# Minibinder changes against a Penicillium serine hydrolase domain-containing protein

Target sequence: MPTDHVWANYKDVMDEGASIGATYILHEQEREQETGRKRRIKCGVFFTGMAPIDSEKGFIFADEREEMIDIQTVHVIGASDPYRAGADCLYNVCDPDKAHFFDTGKGHTVPRGGPVIEELGDAIRELIQRTKEE

Starting binder sequence: EKIDEKEARRLARKLFEELLEEEGNDYVAIVIGPYSTAFLGAKDEKEAKEAEKEIEELREKIRN

Predicted complex (target, then binder):
């Protein structure tokens, strides 16, 4: 088995938080469509990210799938973040009318205070409000 | 104002949980990995905990 530290290691990357979270959202979407069972997850915030996962095919990219993540999402990423490409892959599988991008203007960091943290708080509040209105 | 990735995710978790409390009783299932984090909003604590359980089962399935 490849090591846990290799980015090219398919299994290690499939354990990523955003990737697993997105996969679960798609699982709930499919289950609802197939069985009518109500979804538990109503919205999501992703700090960085990576595409959702099909257990047989690996990552699910936008050009390979017709159905998109259809719940409200906010995608938090810095313009200089070396993981930006993965976060873009996740954003691209989300319905563009429901996905909102939040650029921290920084690298691979989460805002700690000041105007950026307040703007992020506002984005999350708007997410929650939009979710309640649906 | 650089901080290490693990500390940054801890602070983001606190922020998200505090904002959810401000907006009512919404709860979050949190999925943490070494490179990314998802905060998934649910209707209440019971729903969030059941989602976390199903998410962990999904993670184990993918590990195979």
């Amino acid at each position: 088995m490849p090591t846990d530290h290799v980015w090219a290691n398919y299994k290690d990357v499939m354990d990523e938080g955003a990737s697993i979270g997105a996969t679960y959202i798609l699982h709930e979407q499919e289950r609802e469509q197939e069985t009518g069972r109500k979804r538990r997850i109503k919205c999501g915030v992703f700090f960085t990210g990576m595409a959702p996962i099909d257990s047989e095919k690996g990552f699910i990219f936008a050009d390979e799938r017709e159905e998109m993540i259809d719940i409200q999402t906010v995608h938090v990423i810095g313009a200089s973040d070396p993981y930006r490409a993965g976060a873009d892959c996740l954003y691209n599988v989300c319905d563009p009318d429901k996905a909102h991008f939040f650029d921290t203007g920084k690298g691979h960091t989460v805002p700690r205070g000041g105007p950026v943290i307040e703007e992020l708080g506002d984005a999350i509040r708007e997410l929650i409000q939009r979710t309640k209105e649906e | 104002e650089k901080i290490d990735e693990k500390e940054a995710r801890r602070l983001a978790r606190k922020l998200f949980e505090e904002l959810l409390e401000e907006e009512g009783n919404d709860y979050v299932a949190i999925v943490i990995g070494p490179y990314s984090t998802a905060f998934l909003g649910a209707k209440d604590e019971k729903e969030a905990k059941e989602a976390e359980k199903e998410i962990e089962e999904l993670r184990e399935k993918i590990r195979n």

Every structure and binding outcome here is computed, not measured.

## 1. Phe39Leu

Binder Phe39 pairs its backbone with target Val45 and rests against Phe47. Judged against the reference (the best design so far, here the starting one), the mutant's predicted hold is looser, so the change is dropped. The binder shifts, and Leu39 pairs with target Lys42 and Cys43 instead. The aromatic ring may help keep the strands aligned.

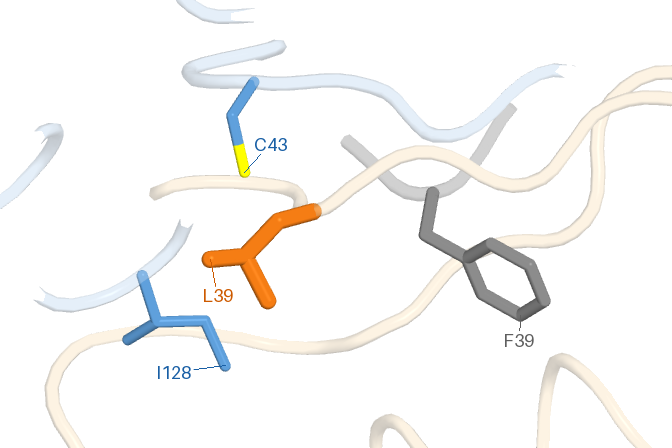
Phe39Leu with target Cys43 and Ile128, old binder overlaid on the new pose (old side chain gray, new orange, target blue). Each close-up shows one of several predicted models, with close polar atoms joined by dashes; the text follows the consensus of the predictions, so the two can differ.

## 2. Asn64Asp

The binder's last residue, Asn64, only grazes target Lys11. Asn64Asp yields a binder predicted to grip about as firmly as the reference, which stays. Asp64 finds no stable partner, suggesting that this end contributes little.

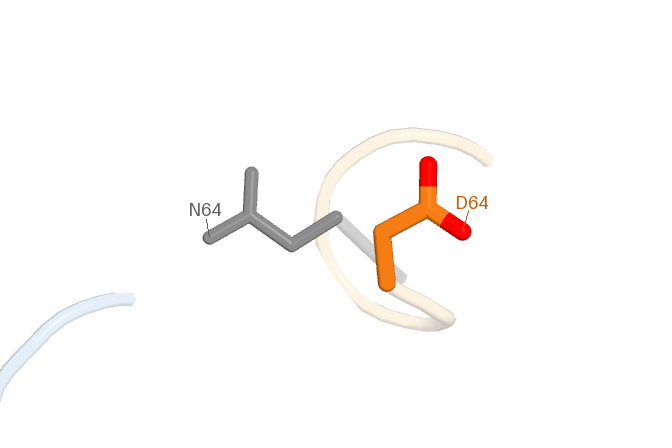
Asn64Asp, with no target residue close enough to draw.

## 3. Glu50Ala

Binder Glu50, in the second helix, leans against target Arg40. When Glu50Ala is applied, predicted binding stays much the same, and the reference stands. Ala50 still touches Arg40, so the acidic group seems dispensable.

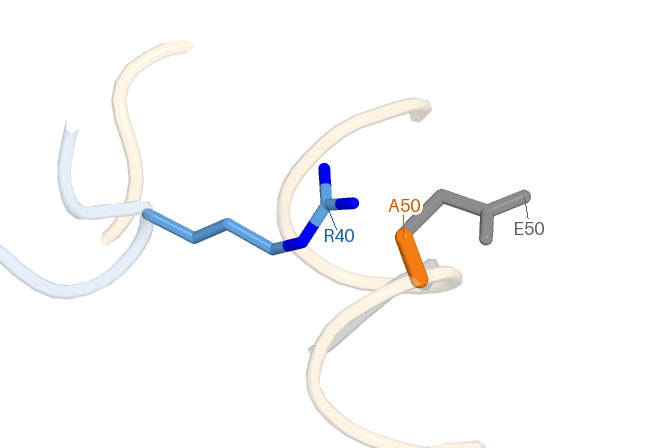
Glu50Ala beside target Arg40.

## 4. Glu23Phe/Gly41Ile

Binder Glu23 touches target Ile128 and hydrogen-bonds through its backbone to Lys132, while binder Gly41 pairs with the backbone of target Lys42 and Cys43. The short version: likely better binding, and this mutant becomes the reference.

Phe23 keeps the Ile128 contact but loses the hydrogen bond. Ile41 preserves the pairing and adds side-chain contact with target Cys43 and Ile128. Covering this nonpolar patch plausibly helps, though neither change can be credited alone.

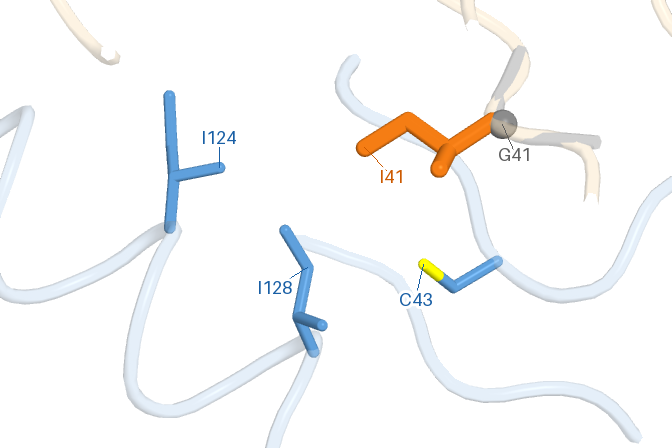
Gly41Ile with target Cys43, Ile124 and Ile128.

## 5. Leu20Gly/Ala42Ser

Binder Leu20 lies against target Ile124 and Arg125, and binder Ala42 brushes target Arg40 and Ile41. Predicted binding trails the reference by a wide margin, and both changes are dropped.

Neither new residue holds a contact, and the binder moves, pulling its Val31 off target Gly17 and Ile20. Replacing a hydrophobic side chain with flexible glycine is a plausible cause, but Ser42 may contribute.

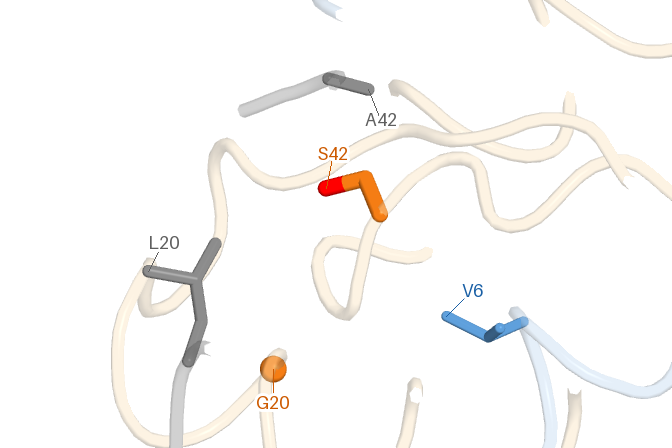
Leu20Gly/Ala42Ser with target Val6, old binder overlaid on the new pose.

## 6. Glu54Thr/Ile55Gly

Binder Glu54 hydrogen-bonds to target Tyr24 and forms salt bridges with Arg31, Arg37 and Arg40, despite nearby Glu28. Binder Ile55 also contacts Tyr24. Judged against the reference, the predicted hold is far looser, and the mutant is discarded.

Thr54 still touches Tyr24 but loses the hydrogen bond and salt bridges, while Gly55 hardly reaches target Ile20. Lost charge pairing, lost packing and glycine's poor fit in helices could all matter.

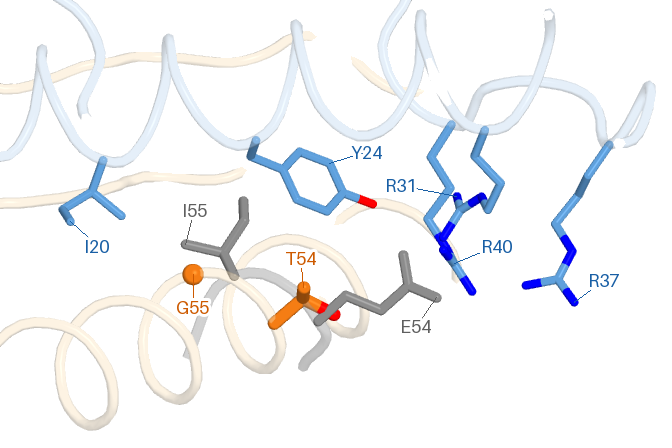
Glu54Thr/Ile55Gly with target Ile20, Tyr24, Arg31, Arg37 and Arg40.

## 7. Ile62Leu

Binder Ile62 contacts target Met14. Ile62Leu yields a binder expected to grip about as firmly as the reference, which is retained. Leu62 meets target Ile53 and Ser55 instead, apparently an even trade.

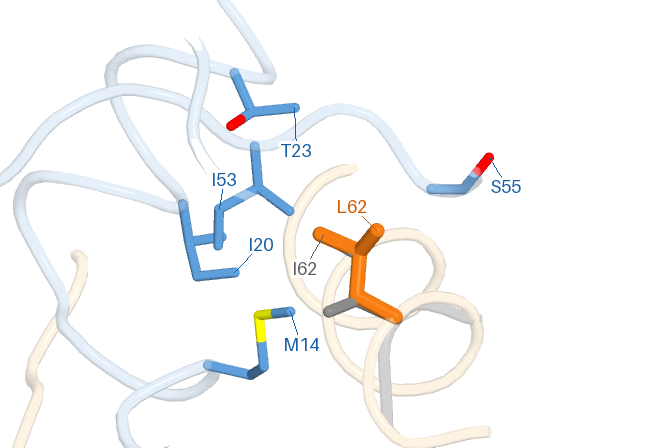
Ile62Leu with target Met14, Ile20, Thr23, Ile53 and Ser55.

## 8. Ile41Arg/Arg63Asn

Binder Ile41 pairs with the target strand and touches Cys43 and Ile128, while binder Arg63 forms a salt bridge with target Asp15. With both changes applied, binding should persist largely unchanged, so the reference stays.

Arg41 keeps the same contacts, perhaps because its long aliphatic stem can stand in for isoleucine. Asn63 replaces the salt bridge with a hydrogen bond to Asp15.

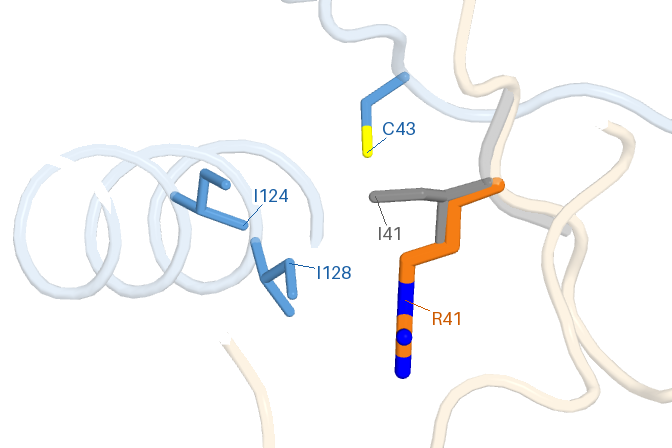
Ile41Arg with target Cys43, Ile124 and Ile128.

## 9. Phe39Leu/Ile41Asp

Binder Phe39 and Ile41 both pair with the target strand, their side chains meeting target Phe47 and Cys43/Ile128, respectively. The short version: likely much worse binding, and neither change is kept.

The binder shifts and both residues lose their backbone pairing, leaving Leu39 against target Cys43 and Asp41 without a stable partner. A short, charged side chain probably suits this nonpolar patch poorly, but Phe39Leu is already unfavorable alone.

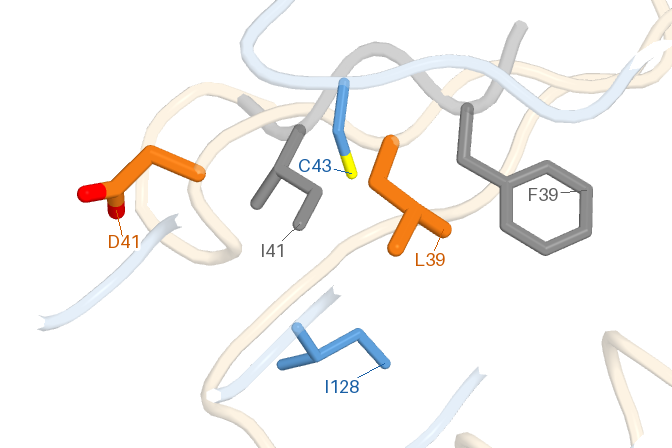
Phe39Leu/Ile41Asp with target Cys43 and Ile128, old binder overlaid on the new pose.

## 10. Val31Ala/Ile62Arg

Binder Val31 sits against target Gly17 and Ile20, and binder Ile62 against target Met14. Predicted binding resembles that of the reference, which stands.

Ala31 retains only Gly17. Arg62 keeps Met14, reaches target Ile53 and Ser55, and hydrogen-bonds to the Ile53 backbone. A loss and a gain may cancel, or both changes may matter little.

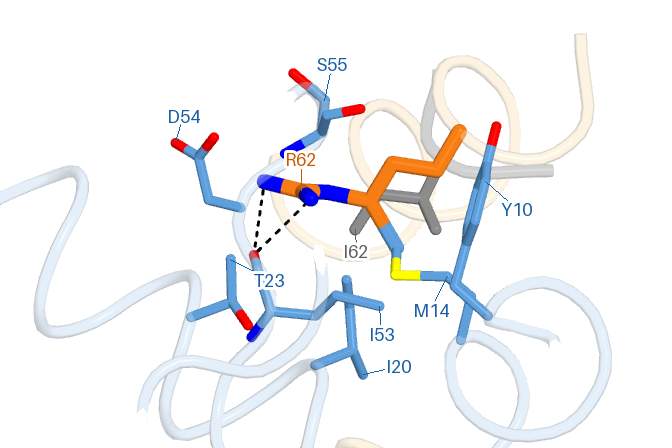
Ile62Arg with target residues including Met14, Ile53 and Ser55.

## 11. Lys43Trp

Binder Lys43, in a loop, only skims target Arg40 and Lys42. Judged against the reference, the predicted hold is neither firmer nor looser, so Lys43 stays. Trp43 spreads over target Lys42, Ile128, Thr131 and Lys132, showing that added contact need not improve a prediction.

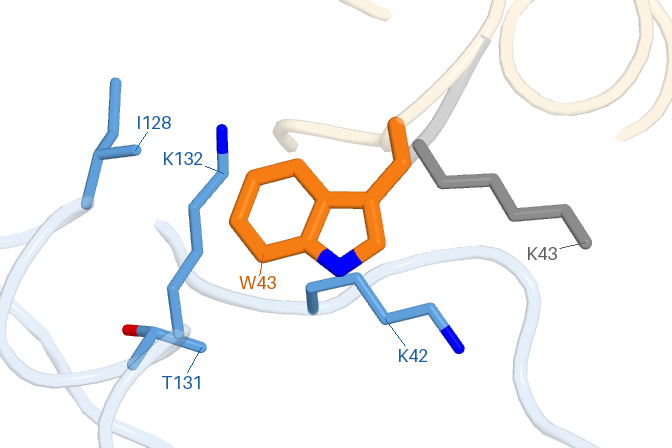
Lys43Trp with target Lys42, Ile128, Thr131 and Lys132.

## 12. Glu1Gln

Binder Glu1 has no lasting contact with the target. Glu1Gln yields a binder predicted to grip just as firmly, and the reference is unchanged. Gln1 merely grazes target His108, so this terminus looks peripheral too.

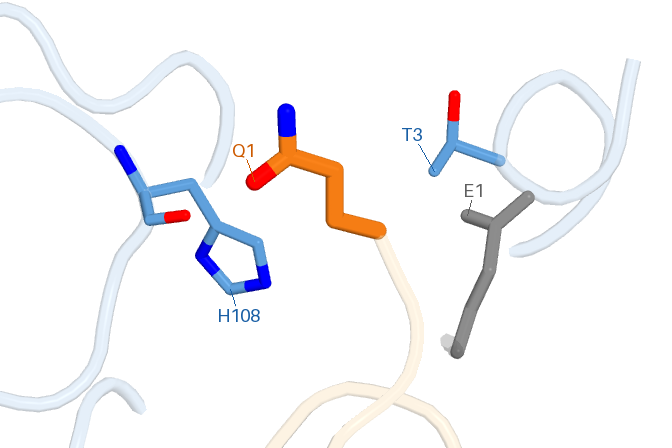
Glu1Gln with target Thr3 and His108, old binder overlaid on the new pose.

## 13. Leu40Ile/Lys43Glu

Binder Leu40 nestles against target Gly21 and Ile41, while binder Lys43 lightly touches target Arg40 and Lys42. When both changes are applied, binding should weaken, and they are dropped.

Glu43 gains a salt bridge to target Lys38, but Ile40 loses Gly21, and binder Val31 leaves target Gly17 and Ile20. Isoleucine's branch near the backbone may fit poorly against the target helix, although the changes are not tested separately.

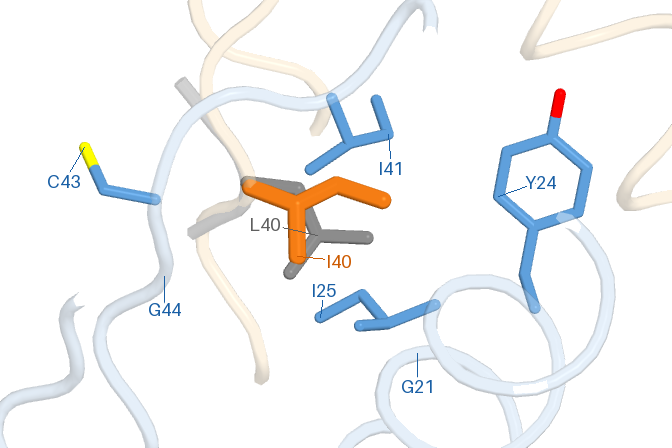
Leu40Ile with target Gly21, Tyr24, Ile25, Ile41, Cys43 and Gly44.

## 14. Thr37Leu

Binder Thr37 pairs its backbone with target Phe47. The short version: likely better binding, making this mutant the reference.

Leu37 keeps the pairing and lays its side chain against Phe47. Binder Leu11 also gains contact with Phe47, and binder Leu15 with target Leu120 and Ile124. Replacing a small polar residue with leucine probably fills out a hydrophobic cluster around the ring.

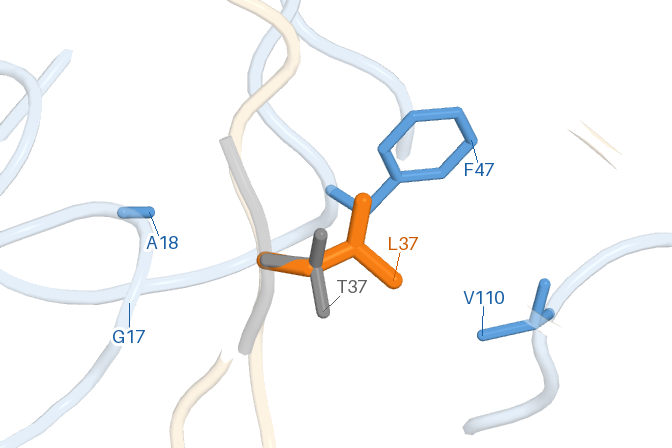
Thr37Leu with target Gly17, Ala18, Phe47 and Val110.

## 15. Leu15Ile/Phe39Leu

Binder Leu15 contacts target Leu120 and Ile124, and binder Phe39 pairs with target Val45 and touches Phe47. Predicted binding falls far behind the reference, which is retained.

Ile15 scarcely reaches Ile124. Leu39 stays paired and touches Val45 and Phe47, but binder Leu11 and Phe16 lose target Phe47 and Ile124, respectively. The cluster seems to loosen, and either change could be responsible.

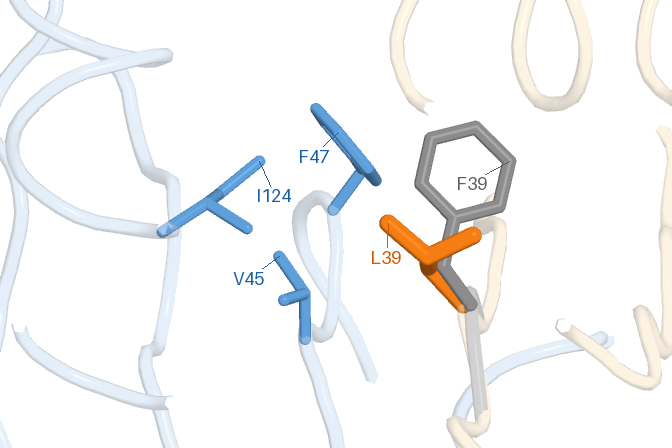
Phe39Leu with target Val45, Phe47 and Ile124.

## 16. Ala12Phe

Binder Ala12, in the first helix, has no consistent target contact in the current reference. Judged against that design, the mutant's predicted hold is looser, so alanine stays. Phe12 makes no stable contact either, so the contacts offer no explanation. The ring might crowd the binder's own fold.

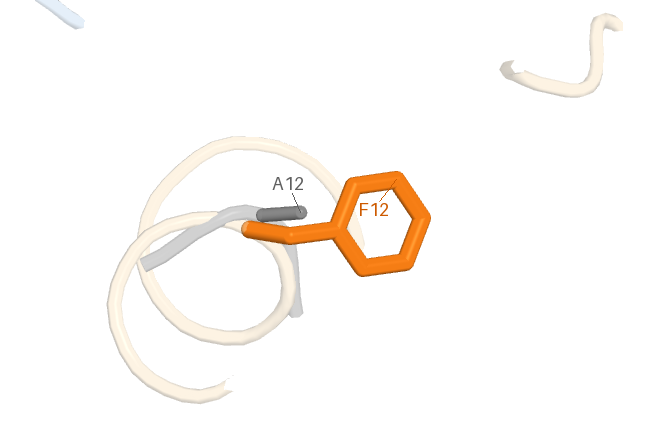
Ala12Phe, with no target residue close enough to draw.

## 17. Phe39Leu

Binder Phe39, paired with target Val45 and touching Phe47, is now changed alone with Leu37 in place. Phe39Leu yields a binder predicted to grip far less firmly than the reference, and it is discarded.

Leu39 keeps both partners, yet binder Leu11 loses target Phe47 and binder Glu7 loses its salt bridge to target Arg112. Phenylalanine's bulk may support the surrounding interface. This change alone could account for the large loss in mutant 15.

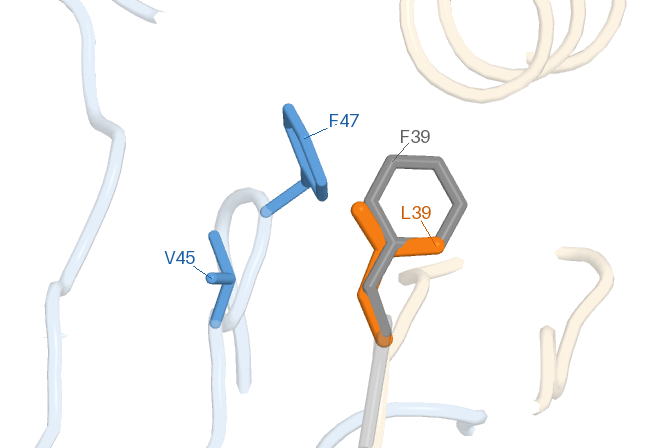
Phe39Leu with target Val45 and Phe47.

## What this target wants from a binder

The best design is mutant 14, which carries Glu23Phe/Thr37Leu/Gly41Ile and is predicted to bind far better than the start, with a confidently modelled interface.

Final binder sequence: EKIDEKEARRLARKLFEELLEEFGNDYVAIVIGPYSLAFLIAKDEKEAKEAEKEIEELREKIRN

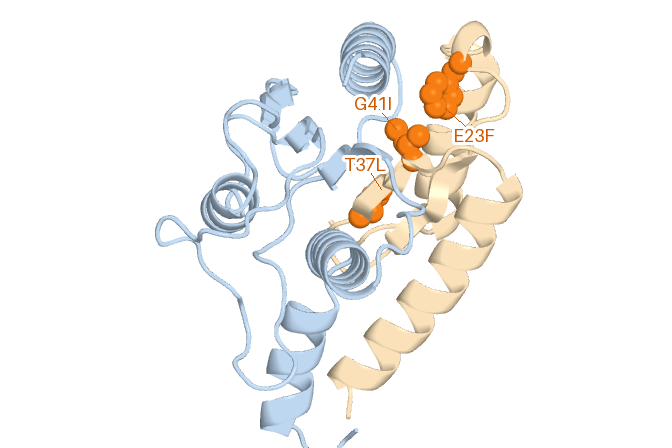
The final complex, with the target pale blue, the binder pale orange and the side chains that differ from the start as orange spheres.

The predictions favor a binder strand that pairs with the target backbone from Lys42 to Phe47 and covers the adjoining nonpolar surface. Against target Phe47, they favor leucine at binder position 37 and phenylalanine at 39. Near target Ile128, they favor binder Phe23 together with a substantial side chain at 41, where isoleucine or arginine appears to serve.

Evidence from paired changes also supports keeping binder Leu20 and Leu40, along with Glu54 facing the target's arginines and Ile55 against its Tyr24. Binder positions 1, 50, 62 and 64 tolerate the changes tried.

The predictions argue against leucine at binder position 39 and phenylalanine at 12. Less certainly, they disfavor glycine at 20 or 55, threonine at 54, isoleucine at 40 and aspartate at 41.